The target was a helix-turn-helix transcriptional regulator from Mammaliicoccus.

Target sequence: MEIYKYICYELRLIRKDKKLTLADVSNDVDISVPYLGTIERGDKKTTGLMVVLNLAKYYDVDFKDLVRNAELRMEIEKTLEE

Starting antibody Fv, numbered sequentially along each chain: VH: QVQLVQSGAEVKKPGESVKVSCKASGYTFTSYSIHWVRQAPGQGLEWMGWIRAHIDTSQYNEKFKGRVTITADKSTSTAYMELSSLRSEDTAVYYCARNDHGFAYWGQGTTVTVSS VL: DIQMTQSPSSLSASVGDRVTITCKASQNEHAKLAWYQQKPGKAPKLLISSATTLQSGVPSRFSGSGSGTDFTLTISSLQPEDFATYFCQQSYFGPSTFGQGTKVEIK

This is the structural model for those sequences.
């Protein structure tokens, strides 16, 4: 399991916590709904990083905090698998 | 019918502040962002910033950093733009606009004149 | 920040002429460009969204094209009511930016 997918998942959790749909965010930041969905799933590793950084800025979340939360979730999931 | 109605014209002196209101009607206020755009006499359009009232998220044009504050009151469906430390070059028409895949709906504009 | 450069800054044309206005973005993003018409004393009017989508009530003589960094607004047959200033706008992730504007004067 790779850290990038957990980072993208943290962005999805932030969106849901803010009660925003994919369409809401898509309209605010002028990207397509399908593309945003692809980013949140971590399916665009090589081209998606700039979008991830821009989404963190849009949500007003420090990127370092995003990474920290992703690492914690990844560690928790490894513990539950054992 | 979507409407954005702005507060009336203002005449200010340098160093003062102005707060322009934009009352929205005809749609769910919290579902769309409100943008602020100004236009100095004979000049182009200048984006100032935005707010989405639902999550109280705002972003500003770096040019205005520290001088502009954009807020919203969900109970009155009203957005506000406050510009402080006014200068003569801030003389402009100030517009609010709703973003829904572009700015199809604009307020009527508020003229702010800054003169000594 | 993405910079938007419009050209020309002004032009004069006759009724019936084909008019072309270009807008260049400084970066190749997933940019979706909007075009606006503004007449003196009025708020801008949205003509084209997402580079090519004609807005309801806008005459079909207006069209948008382009992708990447290069975008074009075309008026296929200029009419007297098309005397106005035209602006492009991008709004991809962060500060929205407008082009400087193109003033279209009718002889």

All structures and effects on binding were computed, not measured.

## Round 1

With heavy-chain p.Ser31Thr and light-chain p.Lys32Met, predicted binding moved downward from the starting level. Thr31 grazed target Asp24 as serine had, and Met32 replaced lysine against target Asp30. These unchanged contacts did not explain the decline, and the starting antibody remained the working design.

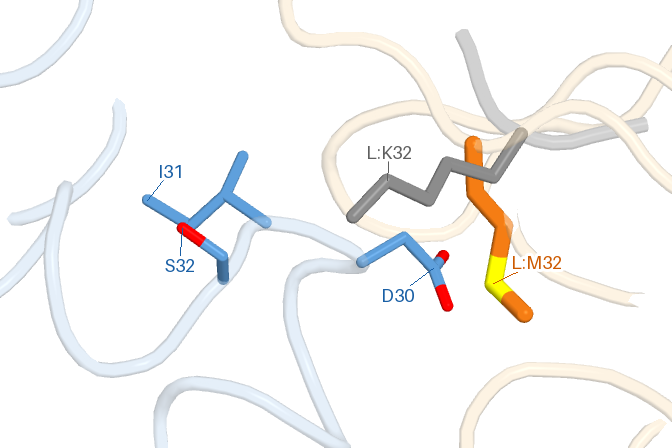
Light-chain p.Lys32Met beside target Asp30 and Ile31, with the old side chain gray, the new one orange and target residues blue. In every panel, a dashed line is a polar contact in that particular model; only those that persist from model to model count as bonds in the text.

## Round 2

Heavy-chain p.Asp100Tyr with light-chain p.Lys32Asn and p.Ser91Val left an about equally good predicted binder. Tyr100 lay more closely against target Asn27, and Asn32 still met target Asp30, but Val91 lacked the hydroxyl that had hydrogen-bonded to Asp30. The pose shifted and neighbouring contacts lapsed, so gains and losses may have cancelled. The mutations were not kept.

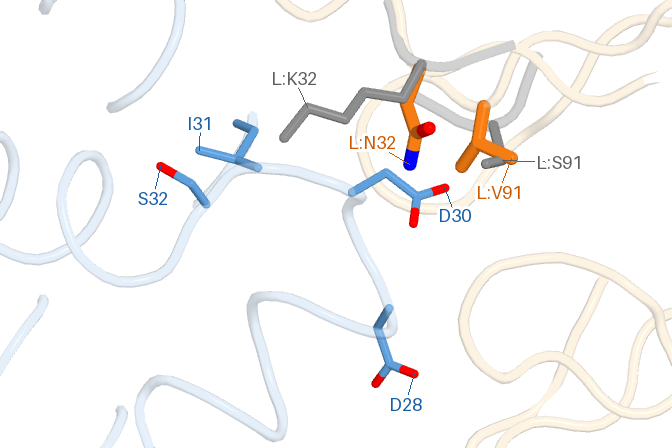
Light-chain p.Lys32Asn and p.Ser91Val near target Asp30 and Ile31.

## Round 3

Introducing heavy-chain p.Arg52Tyr and p.Asn99Gln with light-chain p.Ser91His lowered predicted binding sharply, and no reliable pose emerged. Arg52, in CDR-H2, had formed a salt bridge with target Asp28, which tyrosine could not reproduce. Asn99 and Ser91 had hydrogen-bonded to target Asn27 and Asp30, so any of the three mutations could have contributed. All were dropped.

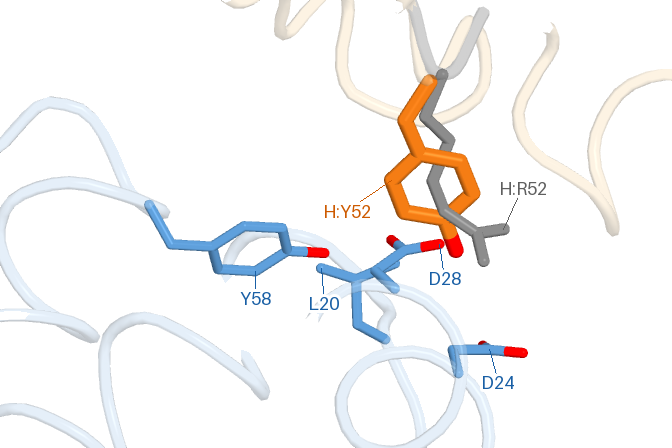
Heavy-chain p.Arg52Tyr, overlaid on the earlier pose, near target Asp24 and Asp28.

## Round 4

For heavy-chain p.Tyr32Glu, p.Asn99Asp and p.Asp100Glu, the predicted direction was steeply downward, with no dependable pose. All three positions had bordered target Asn27, close to Asp28 and Asp30. Extra negative charge was probably repelled by that acidic surface, and the working design stood.

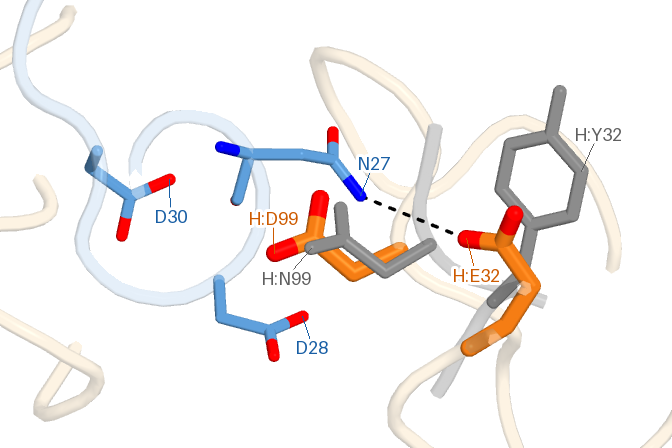
Heavy-chain p.Asn99Asp and p.Tyr32Glu with target Asn27, Asp28 and Asp30.

## Round 5

Heavy-chain p.Asp100Ser with light-chain p.Tyr92His and p.Phe93Tyr left predicted binding about as strong as before. In CDR-L3, Tyr93 stayed on the largely hydrophobic patch of target Val29, Ile31, Asn54 and Leu55, but lost Val51 and the backbone hydrogen bond to Val29. His92 gave up packing on target Ile31, while Ser100 still only brushed Asn27. New packing elsewhere may have offset the losses. Nothing was carried forward.

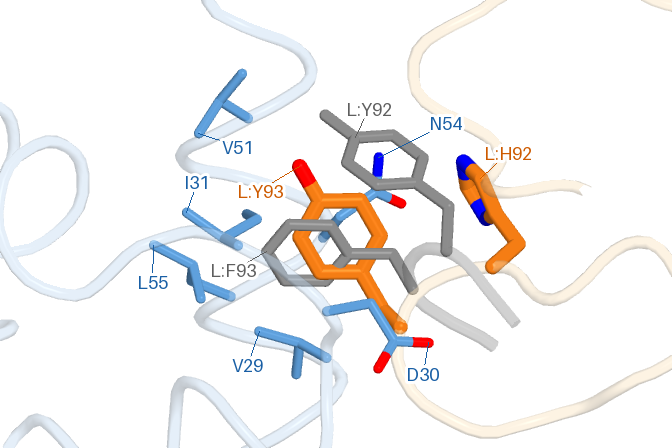
Light-chain p.Phe93Tyr and p.Tyr92His by target Val29, Ile31, Val51, Asn54 and Leu55.

## Round 6

Introducing heavy-chain p.Ser33Tyr and p.Ile55Leu greatly reduced predicted binding and left the pose uncertain. Ser33 had sat at the edge of target Asp28, where a large ring may not have fitted. Ile55 had rested on target Lys18 and Leu20, and leucine's different branching could also have mattered. Both were discarded.

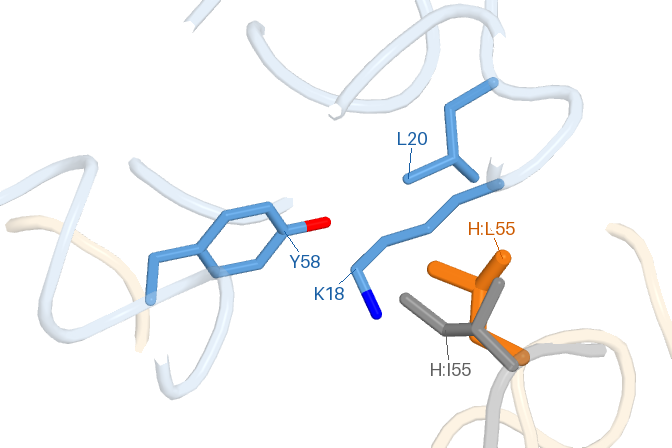
Heavy-chain p.Ile55Leu, overlaid on the earlier pose, near target Lys18 and Leu20.

## Round 7

With heavy-chain p.Asn99Tyr and p.His101Val and light-chain p.Phe93Leu, predicted binding fell steeply, and the complex could not be placed reliably. Asn99 and His101 had held target Asn27 from CDR-H3, while Phe93 had covered the hydrophobic patch. Leucine offered less surface than an aromatic ring, but its effect could not be separated from the others. None was retained.

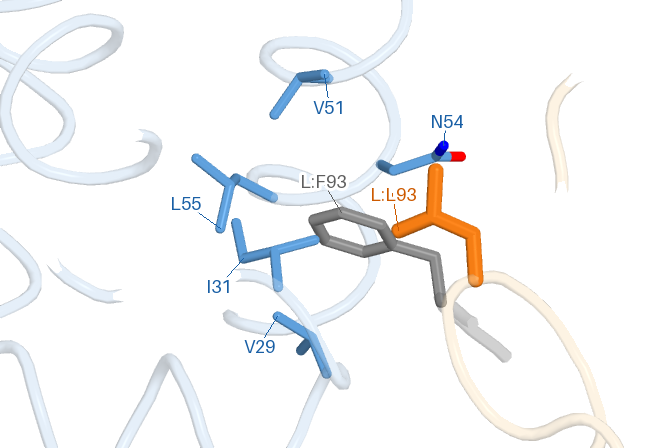
Light-chain p.Phe93Leu, overlaid on the earlier pose, near target Val29, Ile31, Val51 and Leu55.

## Round 8

Heavy-chain p.Ser31Gly and p.Asn99Lys with light-chain p.Glu29Ile left a weaker predicted binder. Lys99 formed a salt bridge with target Asp30, and its side-chain hydrogen bond moved from the backbone of Asn27 to that of Asp28. Light-chain Ser91 lost its own bond to Asp30, so the new pairing may have displaced existing contacts. Gly31 still skimmed target Asp24, and position 29 made no lasting contact either way. The set was dropped.

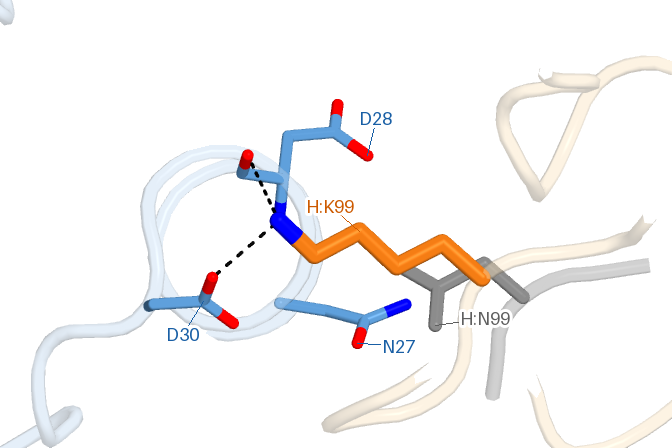
Heavy-chain p.Asn99Lys with target Asn27, Asp28 and Asp30.

## Round 9

Introducing heavy-chain p.Arg52Asn and light-chain p.Lys32Tyr lowered predicted binding severely, leaving no credible pose. Positive charges were removed from beside target Asp28 and Asp30. Since round 2 had tolerated a neutral light-chain residue 32, losing arginine seemed the likelier cause, though tyrosine's bulk was not excluded. The working design was unchanged.

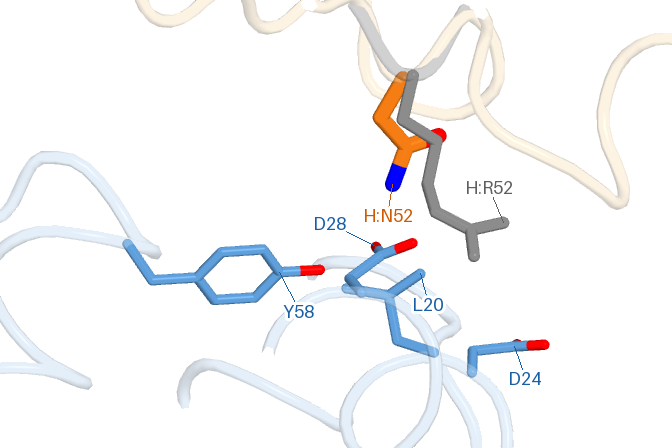
Heavy-chain p.Arg52Asn, overlaid on the earlier pose, near target Asp24 and Asp28.

## Round 10

For heavy-chain p.His54Asp and light-chain p.Ser91His, the predicted direction was sharply downward, and the pose was unresolved. His54 had hydrogen-bonded to the backbone of target Lys18, and aspartate would be a poor partner for a carbonyl there. His91, also present in round 3, may have crowded target Asp30. Neither was kept.

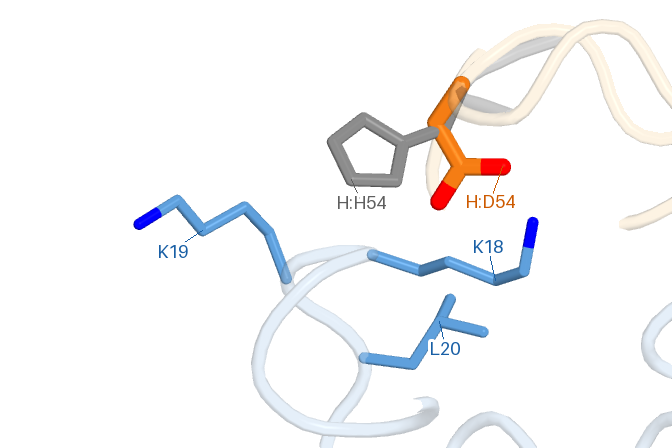
Heavy-chain p.His54Asp, overlaid on the earlier pose, near target Lys18, Lys19 and Leu20.

## Round 11

Heavy-chain p.Tyr32Phe, p.Ser33Tyr and p.Thr57Asp left a much weaker predicted binder with no trustworthy pose. The original residues had only skirted target Asn27, Asp28 and Tyr58, respectively, so lost contacts explained little. Tyr33 again suggested crowding, and Asp57 may have been repelled by nearby target carboxylates. All were set aside.

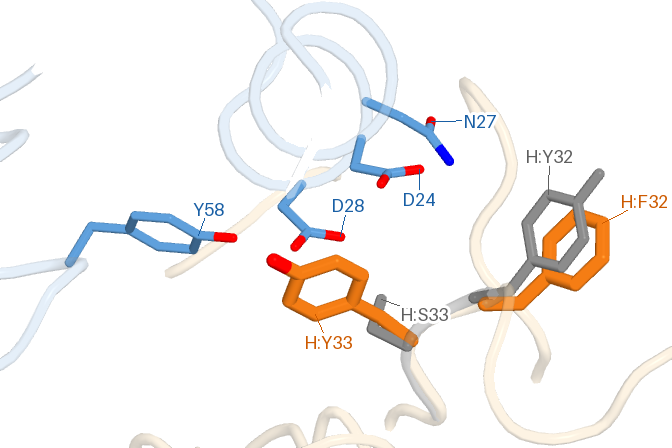
Heavy-chain p.Ser33Tyr and p.Tyr32Phe, overlaid on the earlier pose, near target Asn27 and Asp28.

## Round 12

Introducing heavy-chain p.Ser33Asn and p.Thr57Asn with light-chain p.Ser91Ile lowered predicted binding. In a shifted pose, Asn33 and Asn57 gained hydrogen bonds to target Asp60 and Asp28, respectively. However, Ile91 lost touch with target Asp30, and heavy-chain Asn99 and His101 lost their bonds to target Asn27. The new bonds apparently did not repay that cost, and the working design stood.

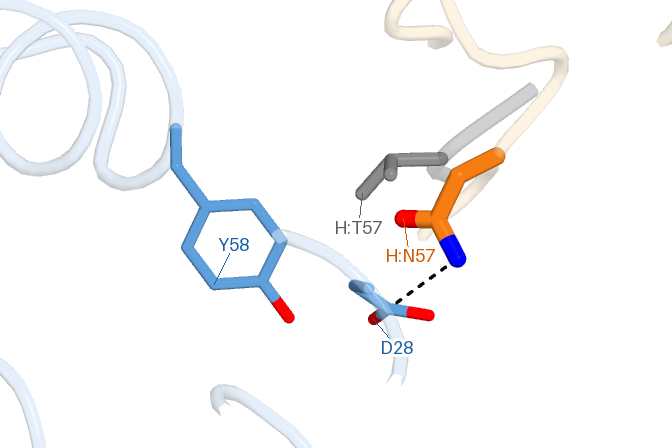
Heavy-chain p.Thr57Asn near target Asp28 and Tyr58, with the old binder overlaid on the new pose.

## Round 13

With heavy-chain p.Ser33Ala and light-chain p.Tyr92His and p.Phe93Trp, predicted binding moved upward. Trp93 covered target Val29, Ile31, Val51, Asn54 and Leu55 as phenylalanine had, though without the backbone bond to Val29. Ala33 stayed just within reach of target Asp28, and His92 made no persistent contact. The larger indole may have filled the patch better, but no variant isolated it. This became the working design.

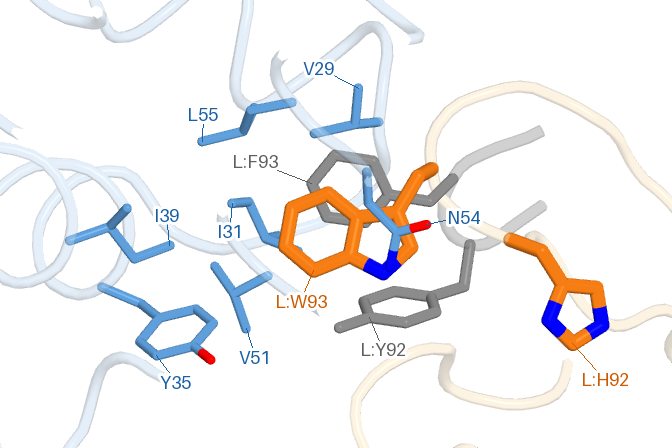
Light-chain p.Phe93Trp and p.Tyr92His by target Val29, Ile31, Val51, Asn54 and Leu55.

## Round 14

Heavy-chain p.Thr57Lys and p.Asn99His left a stronger predicted binder. Where threonine had hardly reached target Tyr58, the long lysine lay against it, formed a salt bridge with target Asp60 and hydrogen-bonded to the backbone of target Lys57. His99 preserved the bonds to target Asn27, packed against it and added a bond to Asp30. Either could have helped, and both entered the working design.

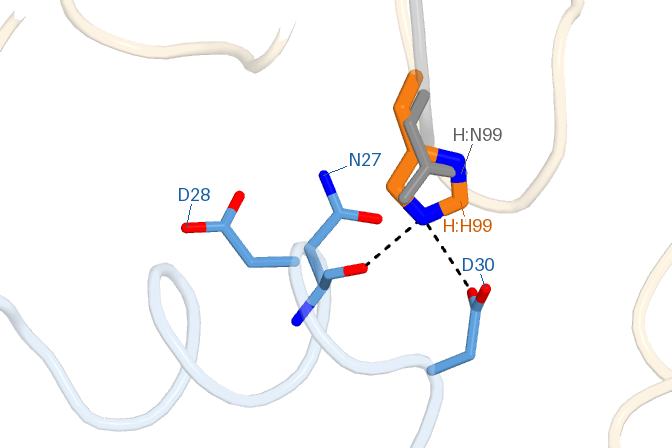
Heavy-chain p.Asn99His with target Asn27, Asp28 and Asp30.

## Round 15

Introducing heavy-chain p.Arg52Tyr and p.His99Asn with light-chain p.Lys32Ser lowered predicted binding markedly, and no convincing pose remained. Arg52 had by then paired with both target Asp24 and Asp28, while Lys32 had lain against target Asp30 and Ile31. Asn99 had served in earlier working designs, so suspicion again fell mainly on the loss of arginine. The mutations were discarded.

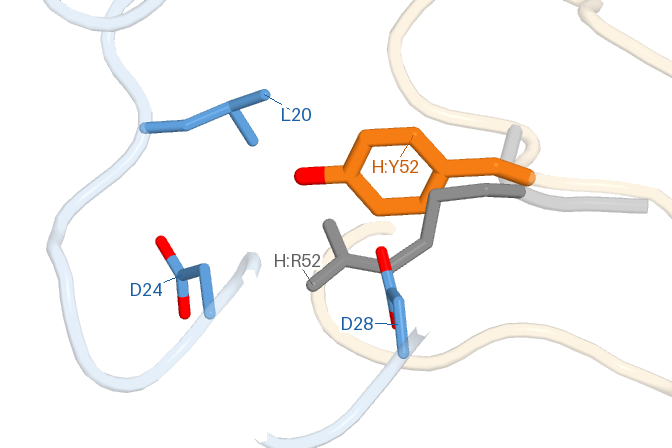
Heavy-chain p.Arg52Tyr, overlaid on the earlier pose, near target Asp24 and Asp28.

## Round 16

For heavy-chain p.His99Asn with light-chain p.Thr52Ser and p.Pro95Leu, the predicted direction was upward. Asn99 kept the bonds to target Asn27 but, like light-chain Ser91, no longer hydrogen-bonded to Asp30. Ser52 stayed clear of the target, and Leu95 newly brushed Asp30. Heavy-chain Arg52 and His54 gained bonds to the backbones of target Asp24 and Lys19. Replacing proline may have let CDR-L3 settle differently, though the contacts singled out no cause. This became the working design.

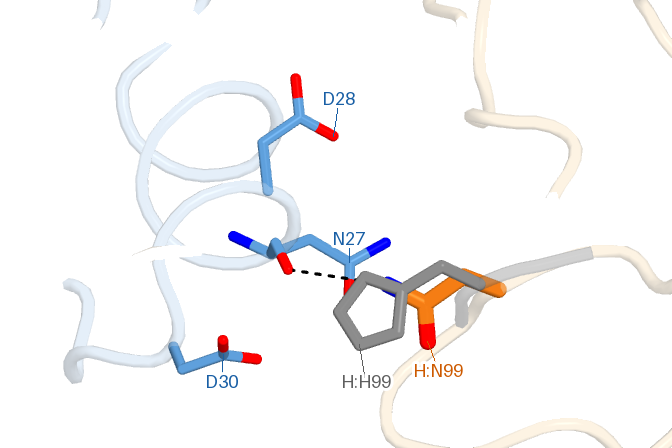
Heavy-chain p.His99Asn with target Asn27, Asp28 and Asp30.

## Round 17

Heavy-chain p.Ser31Lys with light-chain p.Ser91Lys and p.Gly94Asn left a far weaker predicted binder. Lys31 formed a salt bridge with target Asp24, but heavy-chain Arg52 lost its own, along with its packing on Asp24 and Asp28, suggesting competition. Lys91 met target Asp30 without forming a salt bridge, and Asn94 lost the backbone bond that glycine had made to Asp30. None was kept.

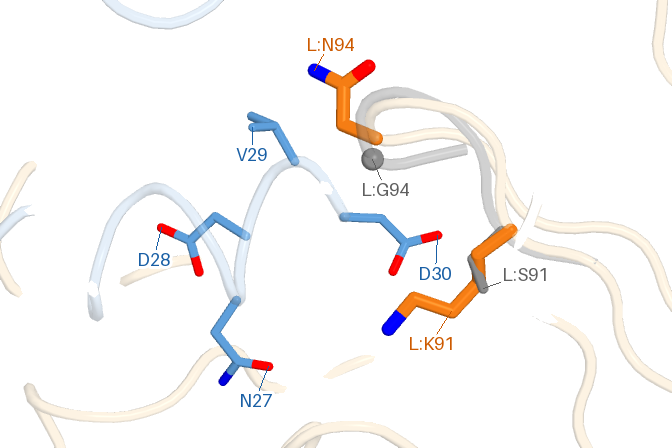
Light-chain p.Gly94Asn and p.Ser91Lys near target Asp28, Val29 and Asp30.

## What the predictions favored

The best design came from round 16 and was predicted to bind far better than the starting antibody. It carried heavy-chain p.Ser33Ala and p.Thr57Lys, and light-chain p.Thr52Ser, p.Tyr92His, p.Phe93Trp and p.Pro95Leu.

Final sequence: VH: QVQLVQSGAEVKKPGESVKVSCKASGYTFTSYAIHWVRQAPGQGLEWMGWIRAHIDKSQYNEKFKGRVTITADKSTSTAYMELSSLRSEDTAVYYCARNDHGFAYWGQGTTVTVSS VL: DIQMTQSPSSLSASVGDRVTITCKASQNEHAKLAWYQQKPGKAPKLLISSASTLQSGVPSRFSGSGSGTDFTLTISSLQPEDFATYFCQQSHWGLSTFGQGTKVEIK

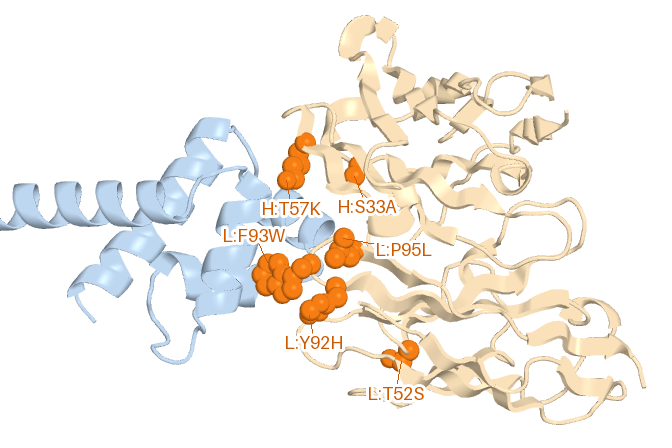
The final complex, with the target pale blue, the binder pale orange and side chains that differ from the start as orange spheres.

On the heavy chain, the predictions favored well-placed positive charges: Arg52 between target Asp24 and Asp28, and Lys57 reaching target Asp60. Trp50 lay against target Asp28 and Tyr58, and His54 and Ile55 covered the region from target Lys18 to Leu20. Asparagine or histidine at 99, together with His101, held target Asn27, while position 33 appeared to need a small side chain.

On the light chain, they favored an aromatic residue at 93, tryptophan in the best design, over target Val29, Ile31, Val51, Asn54 and Leu55. A small Ser91 and the backbones of His92 and Gly94 accommodated target Asp30, with Lys32 alongside and His30 on target Tyr35.

Because mutations always came in groups, these preferences remained inferences. The predictions argued against replacing heavy-chain Arg52, adding acidic residues at the interface, or putting bulky ones at heavy-chain 33 or light-chain 91. They also disfavored new salt bridges or hydrogen bonds that came at the expense of the established hold on target Asp24, Asn27, Asp28 and Asp30.